# Designing a minibinder for the ferredoxin-type protein NapF

The target is the ferredoxin-type protein NapF from Alphaproteobacteria.

Target sequence: MSSAPKLTSRRAFFSGLRGLPADAGETHTPNIIRPPWSWGFEDHCTACGDCIPACPENIIKAGPDGHPEIDFAKGECTFCDACADACNEPVFDRSAPAPWHLDVSVSSKCFAENGVYCRSCGDVCPESAIRIIPQLGGRARVLIGDDLCTGCGACFSACPVDAISIKPATEIAHG

Starting binder sequence: NNNSPYMIKIRIPRKKSKRPVEVYFIGPNKKEGLELLRLVLELLGLSYLSPEEVVRRREMRGIAKDGDEITLEIEVQ

Predicted complex (target, then binder):
């Protein structure tokens, strides 16, 4: 019983560095994505930074709280395990069936949903998870199949109008 | 001919892609084709560009709202 109560929540401290106070909601890290399979992140990450240079796609950066975060603007995850291999703490759990839980969505900026032919995200998706379904008036509906999508982020940088959003899934059931 | 279908094909280079993004649209006539191009320019953050001038020049450079330089290569059919 050597621990005093934590001086503050870790989020309150880092919120000051990010310019936002923590609150009771989920706003402290609403869009921060941690490396794949880092299911032990909250309990074990020491912010050592070793995973950052290990990523061959260069998509891991130090976040505002000092911990690693994924930046899909730089590229995609190939699920190569280099970040896990570089980590000397029990942060990564490859026994888990999923690398992460990410919501991938399409905004109203999408060319295809505005009547402009575009298949860029569908063409790059390695899992063929993206369906572009013709609609009336020359428009299309773009659907991302949650059952096929790995969250790799390839579609994010392919989109010419930044219509793709990728963020951690909420704990609310999706279906 | 203003009464013919008006197809515009646009190539948009991307830093992360081996190929530029190619999009196209077909208006039932020139007027509606240009209005779709206006929408495309708005979505790209290039609403300060004239659709008519973009088609005439066949290549335009612009600075999107996020500061990125975008090159549009235009083909009208």
């Amino acid at each position: 019983m050597s621990s005093a109560p934590k001086l503050t929540s870790r989020r309150a401290f880092f919120s000051g560095l990010r310019g936002l106070p923590a609150d009771a909601g989920e706003t402290h890290t609403p869009n921060i994505i941690r490396p794949p399979w880092s299911w032990g992140f909250e309990d074990h990450c020491t912010a050592c930074g070793d995973c950052i240079p290990a990523c061959p796609e260069n998509i891991i950066k130090a976040g505002p709280d000092g911990h690693p975060e994924i930046d899909f603007a730089k590229g995609e995850c190939t699920f190569c395990d280099a970040c896990a291999d570089a980590c000397n703490e029990p942060v990564f759990d490859r026994s888990a069936p999923a690398p992460w839980h990410l919501d991938v969505s399409v905004s109203s900026k999408c060319f295809a949903e505005n009547g402009v032919y575009c298949r860029s995200c569908g063409d790059v998706c390695p899992e063929s998870a993206i369906r572009i379904i013709p609609q009336l008036g020359g428009r299309a509906r773009v659907l991302i199949g949650d059952d096929l999508c790995t969250g790799c982020g390839a579609c994010f940088s392919a989109c010419p109008v930044d219509a793709i959003s990728i963020k951690p899934a909420t704990e609310i059931a999706h279906g | 001919n203003n009464n013919s279908p008006y197809m515009i094909k646009i190539r948009i280079p991307r830093k992360k892609s081996k190929r530029p993004v190619e999009v196209y649209f077909i208006g039932p006539n020139k007027k509606e084709g240009l209005e779709l191009l206006r929408l495309v320019l708005e979505l790209l953050g290039l609403s300060y560009l004239s659709p008519e001038e973009v088609v005439r020049r066949r290549e335009m450079r612009g600075i999107a709202k996020d500061g990125d330089e975008i090159t549009l290569e235009i083909e009208v059919q």

All structures and outcomes here are computed predictions, untested by experiment.

## The binder's third strand and helix

Problem 1. Is the binder with isoleucine 63 changed to lysine predicted to be stronger or weaker than the template, meaning the best design so far?

Solution. Weaker. Neither side chain at this third-strand position keeps steady contact with the target, so the contacts offer no explanation. The starting design remains the template.

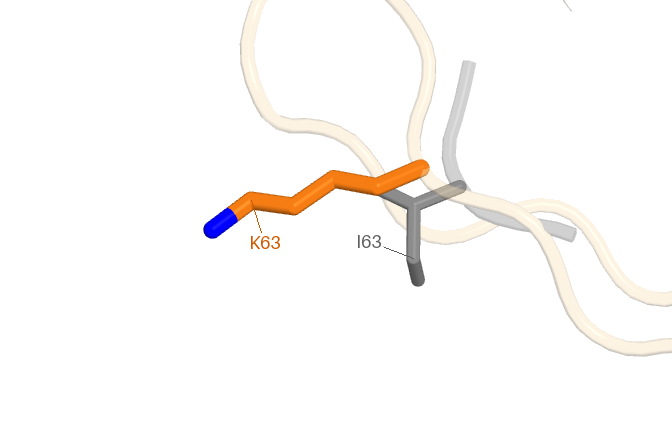
Isoleucine 63 to lysine, with no target residue near enough to draw; close-ups show old side chains in gray, new ones in orange and target residues in blue. In every panel, a dashed line is a polar contact in that particular model; the text counts only contacts that most of the models share.

Problem 2. Is predicted binding preserved, improved or reduced by mutating leucine 43 to glutamine?

Solution. Greatly reduced. From the binder's helix, Leu43 rests against the target's Lys109, Phe111 and Asn114. Glutamine keeps the first two and trades Asn114 for Val161, while the binder's Arg14 loses a hydrogen bond. A polar amide probably makes a poor cover for the nonpolar Phe111 ring.

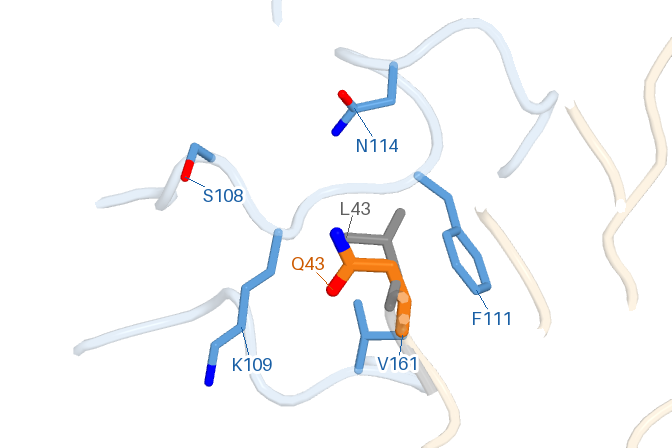
Leucine 43 to glutamine, beside the target's Lys109, Phe111, Asn114 and Val161.

## The binder's first strand and surrounding contacts

Problem 3. Does mutating arginine 14 to methionine and valine 40 to leucine make a better predicted binder?

Solution. No, a far worse one, with no reliable bound position. In the template, first-strand Arg14 hydrogen-bonds to the target backbone at Ser157, Cys159 and Pro160, leans on Pro160 and forms a salt bridge with Asp162. Val40, in the helix, meets the target's Phe111 and Val116. Methionine cannot reproduce the polar contacts and leucine may crowd the helix face, but their effects are inseparable here.

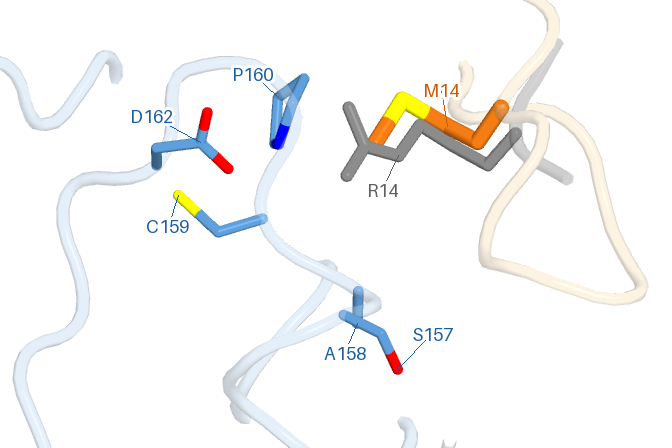
Arginine 14 to methionine, beside target residues Ser157 through Pro160 and Asp162.

Problem 4. Is the trial with arginine 14 to glutamate and tyrosine 24 to lysine expected to bind less or more avidly than the template?

Solution. Less avidly. Glu14 has no lasting contact, plausibly because the target's Asp162 repels it; the binder's Lys15 and Lys16 pair with that aspartate instead. On the second strand, Tyr24 lies against the target's Tyr117 and shares a backbone hydrogen bond with it, whereas lysine only grazes it. Either loss could matter.

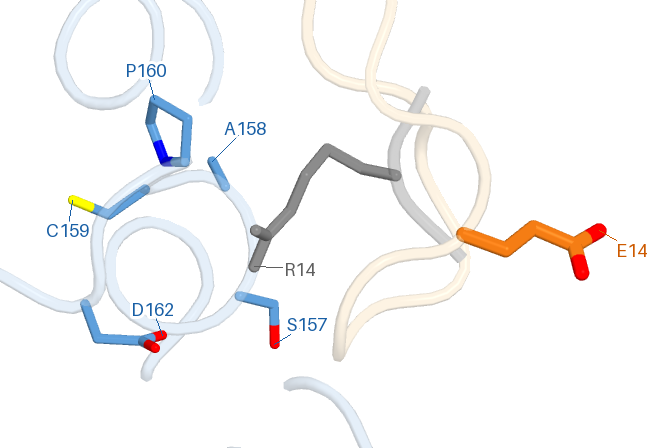
Arginine 14 to glutamate, near the target's Ser157, Pro160 and Asp162.

Problem 5. Does mutating leucine 39 to arginine improve predicted binding?

Solution. No, it binds worse in the model. Leu39 in the helix sits against the target's Asn114, which arginine hardly reaches. A compact nonpolar side chain seems to fit this spot better than a long charged one.

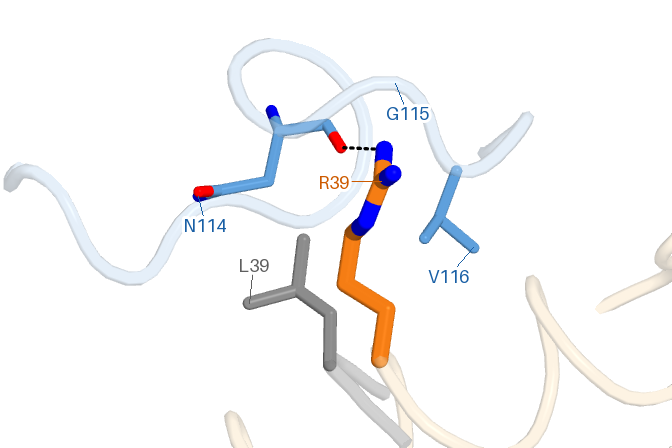
Leucine 39 to arginine, beside the target's Asn114, Gly115 and Val116.

Problem 6. Is the arginine 14 to leucine variant a stronger or weaker predicted binder than the template?

Solution. Stronger. Leucine gives up arginine's hydrogen bonds and salt bridge and nestles against the target's Ala158 and Pro160. Nonpolar packing apparently can outweigh those polar bonds, which must compete with water. This variant becomes the template.

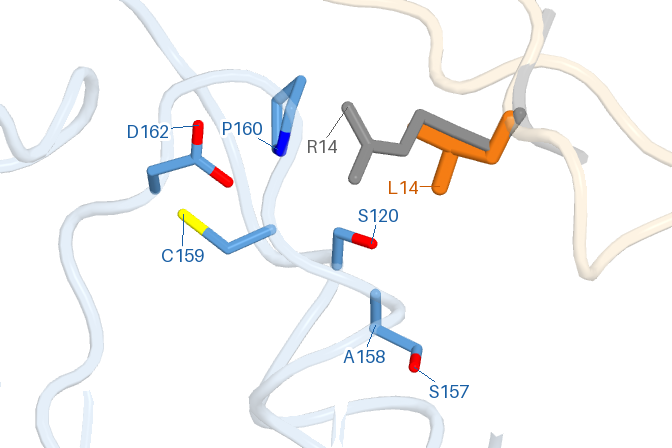
Arginine 14 to leucine, beside the target's Ala158, Pro160 and Asp162.

## The binder's loop, second strand and helix

Problem 7. Is predicted binding preserved, improved or reduced after mutating lysine 16 to tyrosine and valine 23 to tyrosine?

Solution. Sharply reduced. The loop residue Lys16 touches the target's Lys74 and Ser157 and hydrogen-bonds to the Lys74 backbone; tyrosine meets only Ala73. Second-strand Val23 fits among the target's Phe111, Val116 and Cys118. Tyr23 loses Val116 while reaching Pro160 and hydrogen-bonding to Ser120. The binder shifts, and its Tyr24 parts from the target's Tyr117. The ring at 23 may be too bulky, though it is not tested alone.

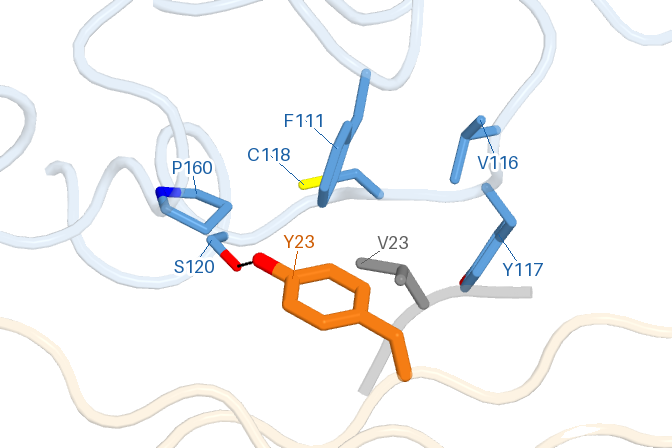
Valine 23 to tyrosine, among the target's Phe111, Val116, Tyr117, Cys118, Ser120 and Pro160.

Problem 8. Does mutating lysine 16 to glutamate and leucine 44 to proline make a better predicted binder?

Solution. No, a much worse one, which the model cannot place confidently. Leu44 normally covers the target's Phe111 and Val161, and proline may both remove that cover and distort the helix. The charge reversal in the binder's loop could also contribute.

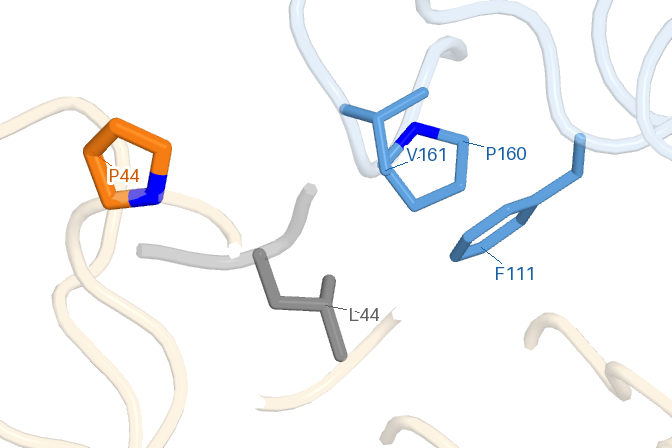
Leucine 44 to proline, with the variant laid onto the earlier design's pose, near the target's Phe111, Pro160 and Val161.

Problem 9. With leucine 39 to isoleucine and leucine 43 to glutamine, is the binder predicted to hold the target less or more avidly?

Solution. Far less avidly. Ile39 loses the contact with the target's Asn114. Gln43 stays against the target's Lys109 and Phe111 and adds a hydrogen bond to the Lys109 backbone, but leaves Val161. Glutamine alone is very costly in trial 2, so it may explain much of this drop.

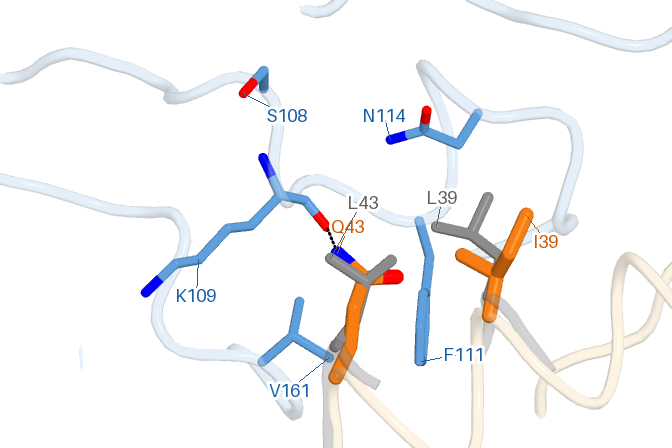
Leucine 43 to glutamine and leucine 39 to isoleucine, near the target's Lys109, Phe111, Asn114 and Val161.

Problem 10. Does mutating tyrosine 24 to tryptophan and glutamate 59 to arginine improve predicted binding?

Solution. Yes, predicted binding goes up. Trp24 keeps both the packing and the backbone hydrogen bond with the target's Tyr117. Position 59, on the third strand, has no steady contact before or after. Elsewhere, the binder's Leu14 leaves the target's Ala158, and its Lys16 leaves Lys74. A broader ring or the change in charge might help, but the contacts do not settle it. Both mutations enter the template.

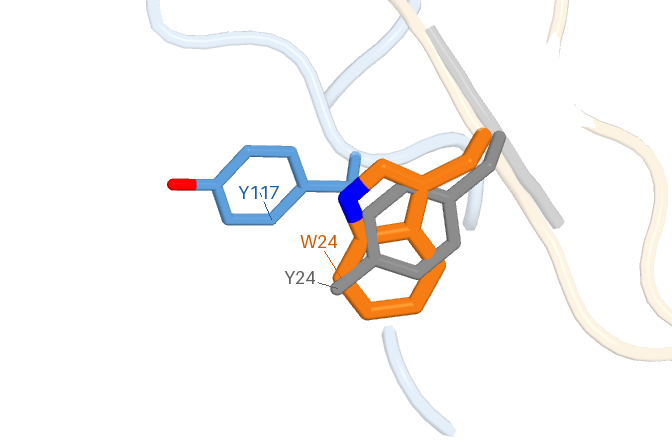
Tyrosine 24 to tryptophan, beside the target's Tyr117.

Problem 11. Is the variant with tryptophan 24 to tyrosine and phenylalanine 25 to tyrosine a stronger or weaker predicted binder?

Solution. Much weaker. These second-strand neighbors lose their hold on the target's Tyr117 and Val116 respectively, although the binder's Leu36 and Leu39 now reach Val116. Since Tyr24 makes its contacts in earlier templates, suspicion falls on the new hydroxyl at 25, which may not suit a nonpolar setting.

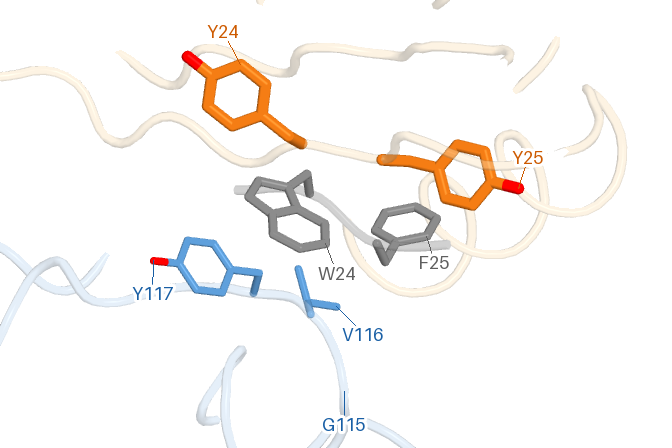
Tryptophan 24 to tyrosine and phenylalanine 25 to tyrosine, near the target's Gly115, Val116 and Tyr117.

Problem 12. Is predicted binding preserved, improved or reduced by mutating leucine 39 to valine and leucine 44 to asparagine?

Solution. Severely reduced, and no dependable binding mode emerges. In the template, Leu39 meets the target's Asn114, and Leu44 spans Phe111, Pro160 and Val161. Valine has less reach and asparagine is polar. Both also favor helices less than leucine does, so either could be responsible.

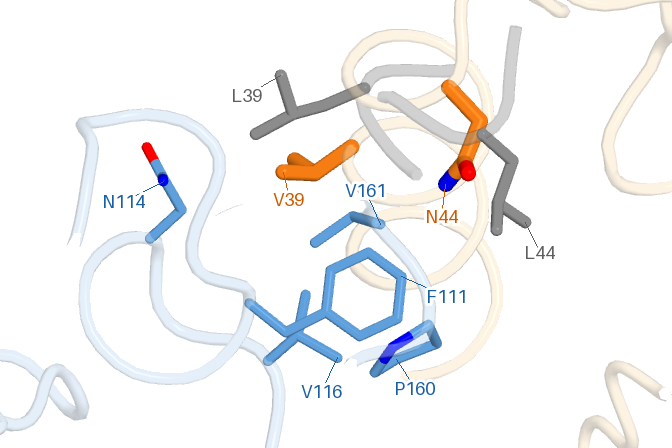
Leucine 44 to asparagine and leucine 39 to valine, near the target's Phe111, Asn114, Val116, Pro160 and Val161.

Problem 13. Does mutating lysine 16 to leucine and valine 23 to tyrosine make a better predicted binder?

Solution. No, a far worse one. Leu16 touches the target's Ser157 but cannot keep the salt bridge that Lys16 makes with Asp162 in this template. Tyr23 again trades the target's Val116 for Pro160, and the binder's Val21 and Val40 lose contacts too. The echo of trial 7 suggests crowding at 23, although both trials also remove Lys16.

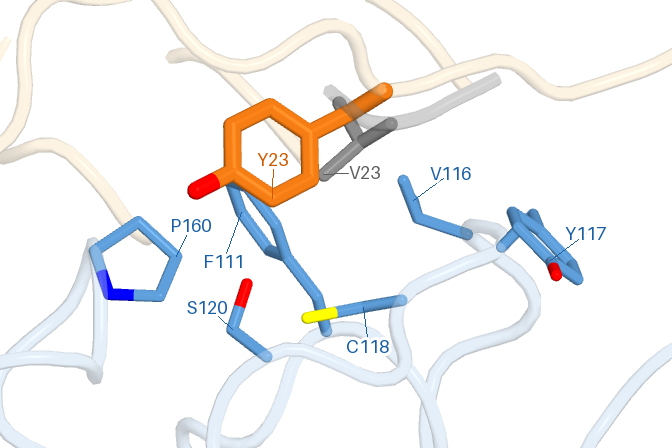
Valine 23 to tyrosine, beside the target's Phe111, Val116, Cys118 and Pro160.

Problem 14. Is the trial with phenylalanine 25 to isoleucine and leucine 43 to lysine expected to bind less or more avidly than the template?

Solution. About equally avidly. Ile25 keeps the contact with the target's Val116. Lys43 keeps leucine's target partners, Lys109, Phe111 and Asn114, and adds a hydrogen bond to the Ser108 backbone. Lysine's long hydrocarbon stem may stand in for leucine in a way the shorter glutamine cannot. The template is unchanged.

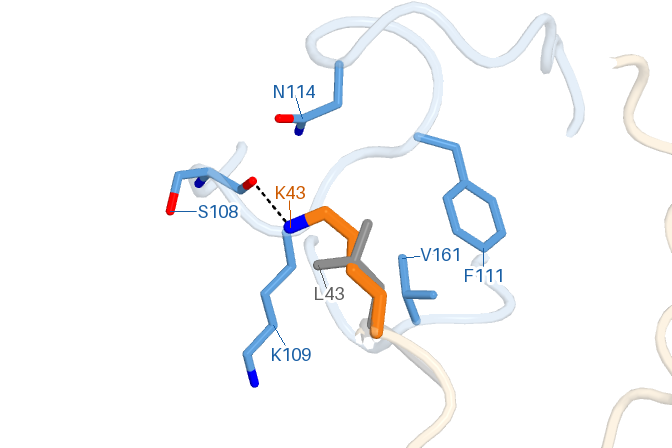
Leucine 43 to lysine, beside the target's Ser108, Lys109, Phe111 and Asn114.

## The binder's strands against the target's loops

Problem 15. Does mutating leucine 14 to phenylalanine and valine 23 to methionine improve predicted binding?

Solution. No, the modelled binding is far worse. Phe14 loses leucine's contact with the target's Pro160, while Met23 keeps valine's partners, Phe111, Val116 and Cys118. The rigid ring may fit poorly, or methionine may crowd its site despite the familiar contacts.

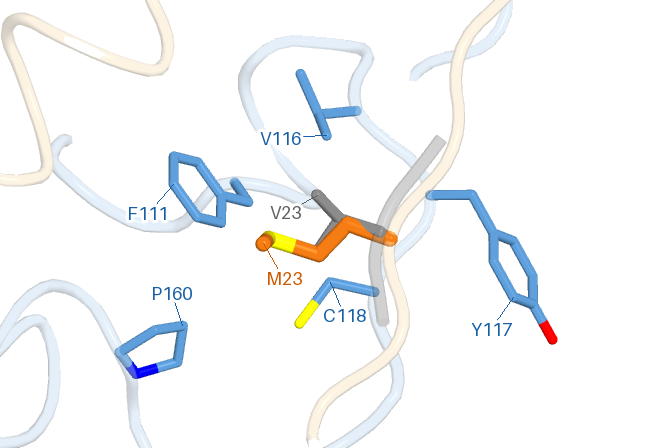
Valine 23 to methionine, among the target's Phe111, Val116, Cys118 and Pro160.

Problem 16. Is the variant with proline 13 to leucine and leucine 14 to lysine a stronger or weaker predicted binder?

Solution. Stronger. Lys14 still lies against the target's Pro160, and adds a hydrogen bond to its backbone and a salt bridge with Asp162. The binder's Ile12 also regains the target's Phe111. Position 13 has no steady contact either way, but removing proline may make the first strand more regular, so lysine cannot take sole credit. Both mutations join the template.

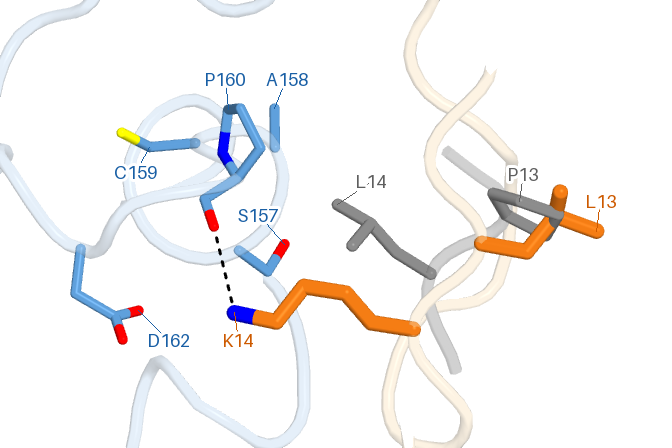
Leucine 14 to lysine and proline 13 to leucine, near the target's Pro160 and Asp162.

Problem 17. Is predicted binding preserved, improved or reduced after mutating tryptophan 24 to tyrosine and glycine 62 to alanine?

Solution. Preserved. Tyr24 makes the same packing and backbone contacts with the target's Tyr117, and third-strand position 62 remains without a steady partner. Either ring seems to serve, which supports the suspicion about Tyr25 in trial 11. The template stays as it is.

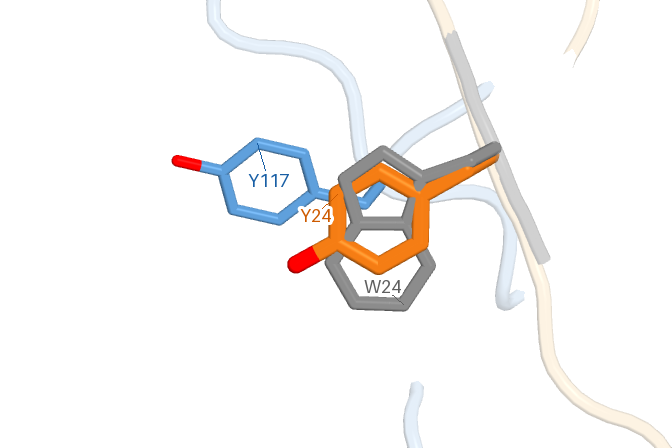
Tryptophan 24 to tyrosine, beside the target's Tyr117.

## What the target wants from a binder

The best design comes from trial 16 and carries Leu13, Lys14, Trp24 and Arg59. It is predicted to bind far better than the starting design, with a confidently modelled interface.

Final binder sequence: NNNSPYMIKIRILKKKSKRPVEVWFIGPNKKEGLELLRLVLELLGLSYLSPEEVVRRRRMRGIAKDGDEITLEIEVQ

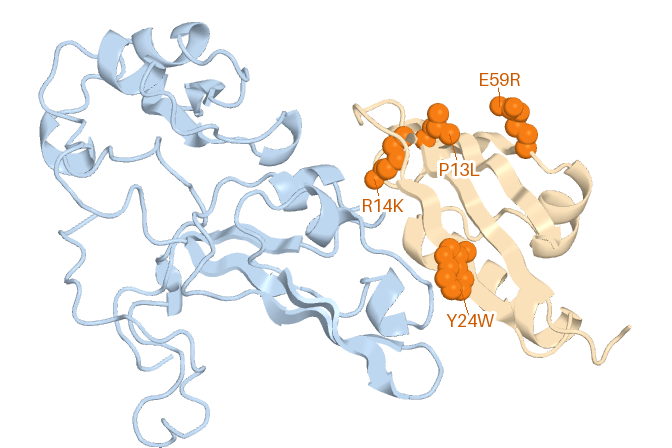
The final complex, with the target in pale blue, the binder in pale orange and side chains that differ from the start as orange spheres.

The predictions favor a nonpolar face over the target's Phe111, Val116, Pro160 and Val161, supplied by the binder's Ile12, Val21, Val23, Phe25, Val40, Leu43 and Leu44. Isoleucine at 25 and lysine at 43 are tolerated as a pair, and leucine is preferred at 39, beside the target's Asn114. Position 24 does best with an aromatic ring against the target's Tyr117, backed by a backbone hydrogen bond. At 14, they favor packing against the target's Pro160, with leucine or with a lysine that also reaches Asp162.

They argue against glutamine at 43, arginine at 39 and lysine at 63. On evidence from paired mutations only, they also disfavor larger side chains at 23, glutamate or phenylalanine at 14, tyrosine at 25, and proline or asparagine at 44.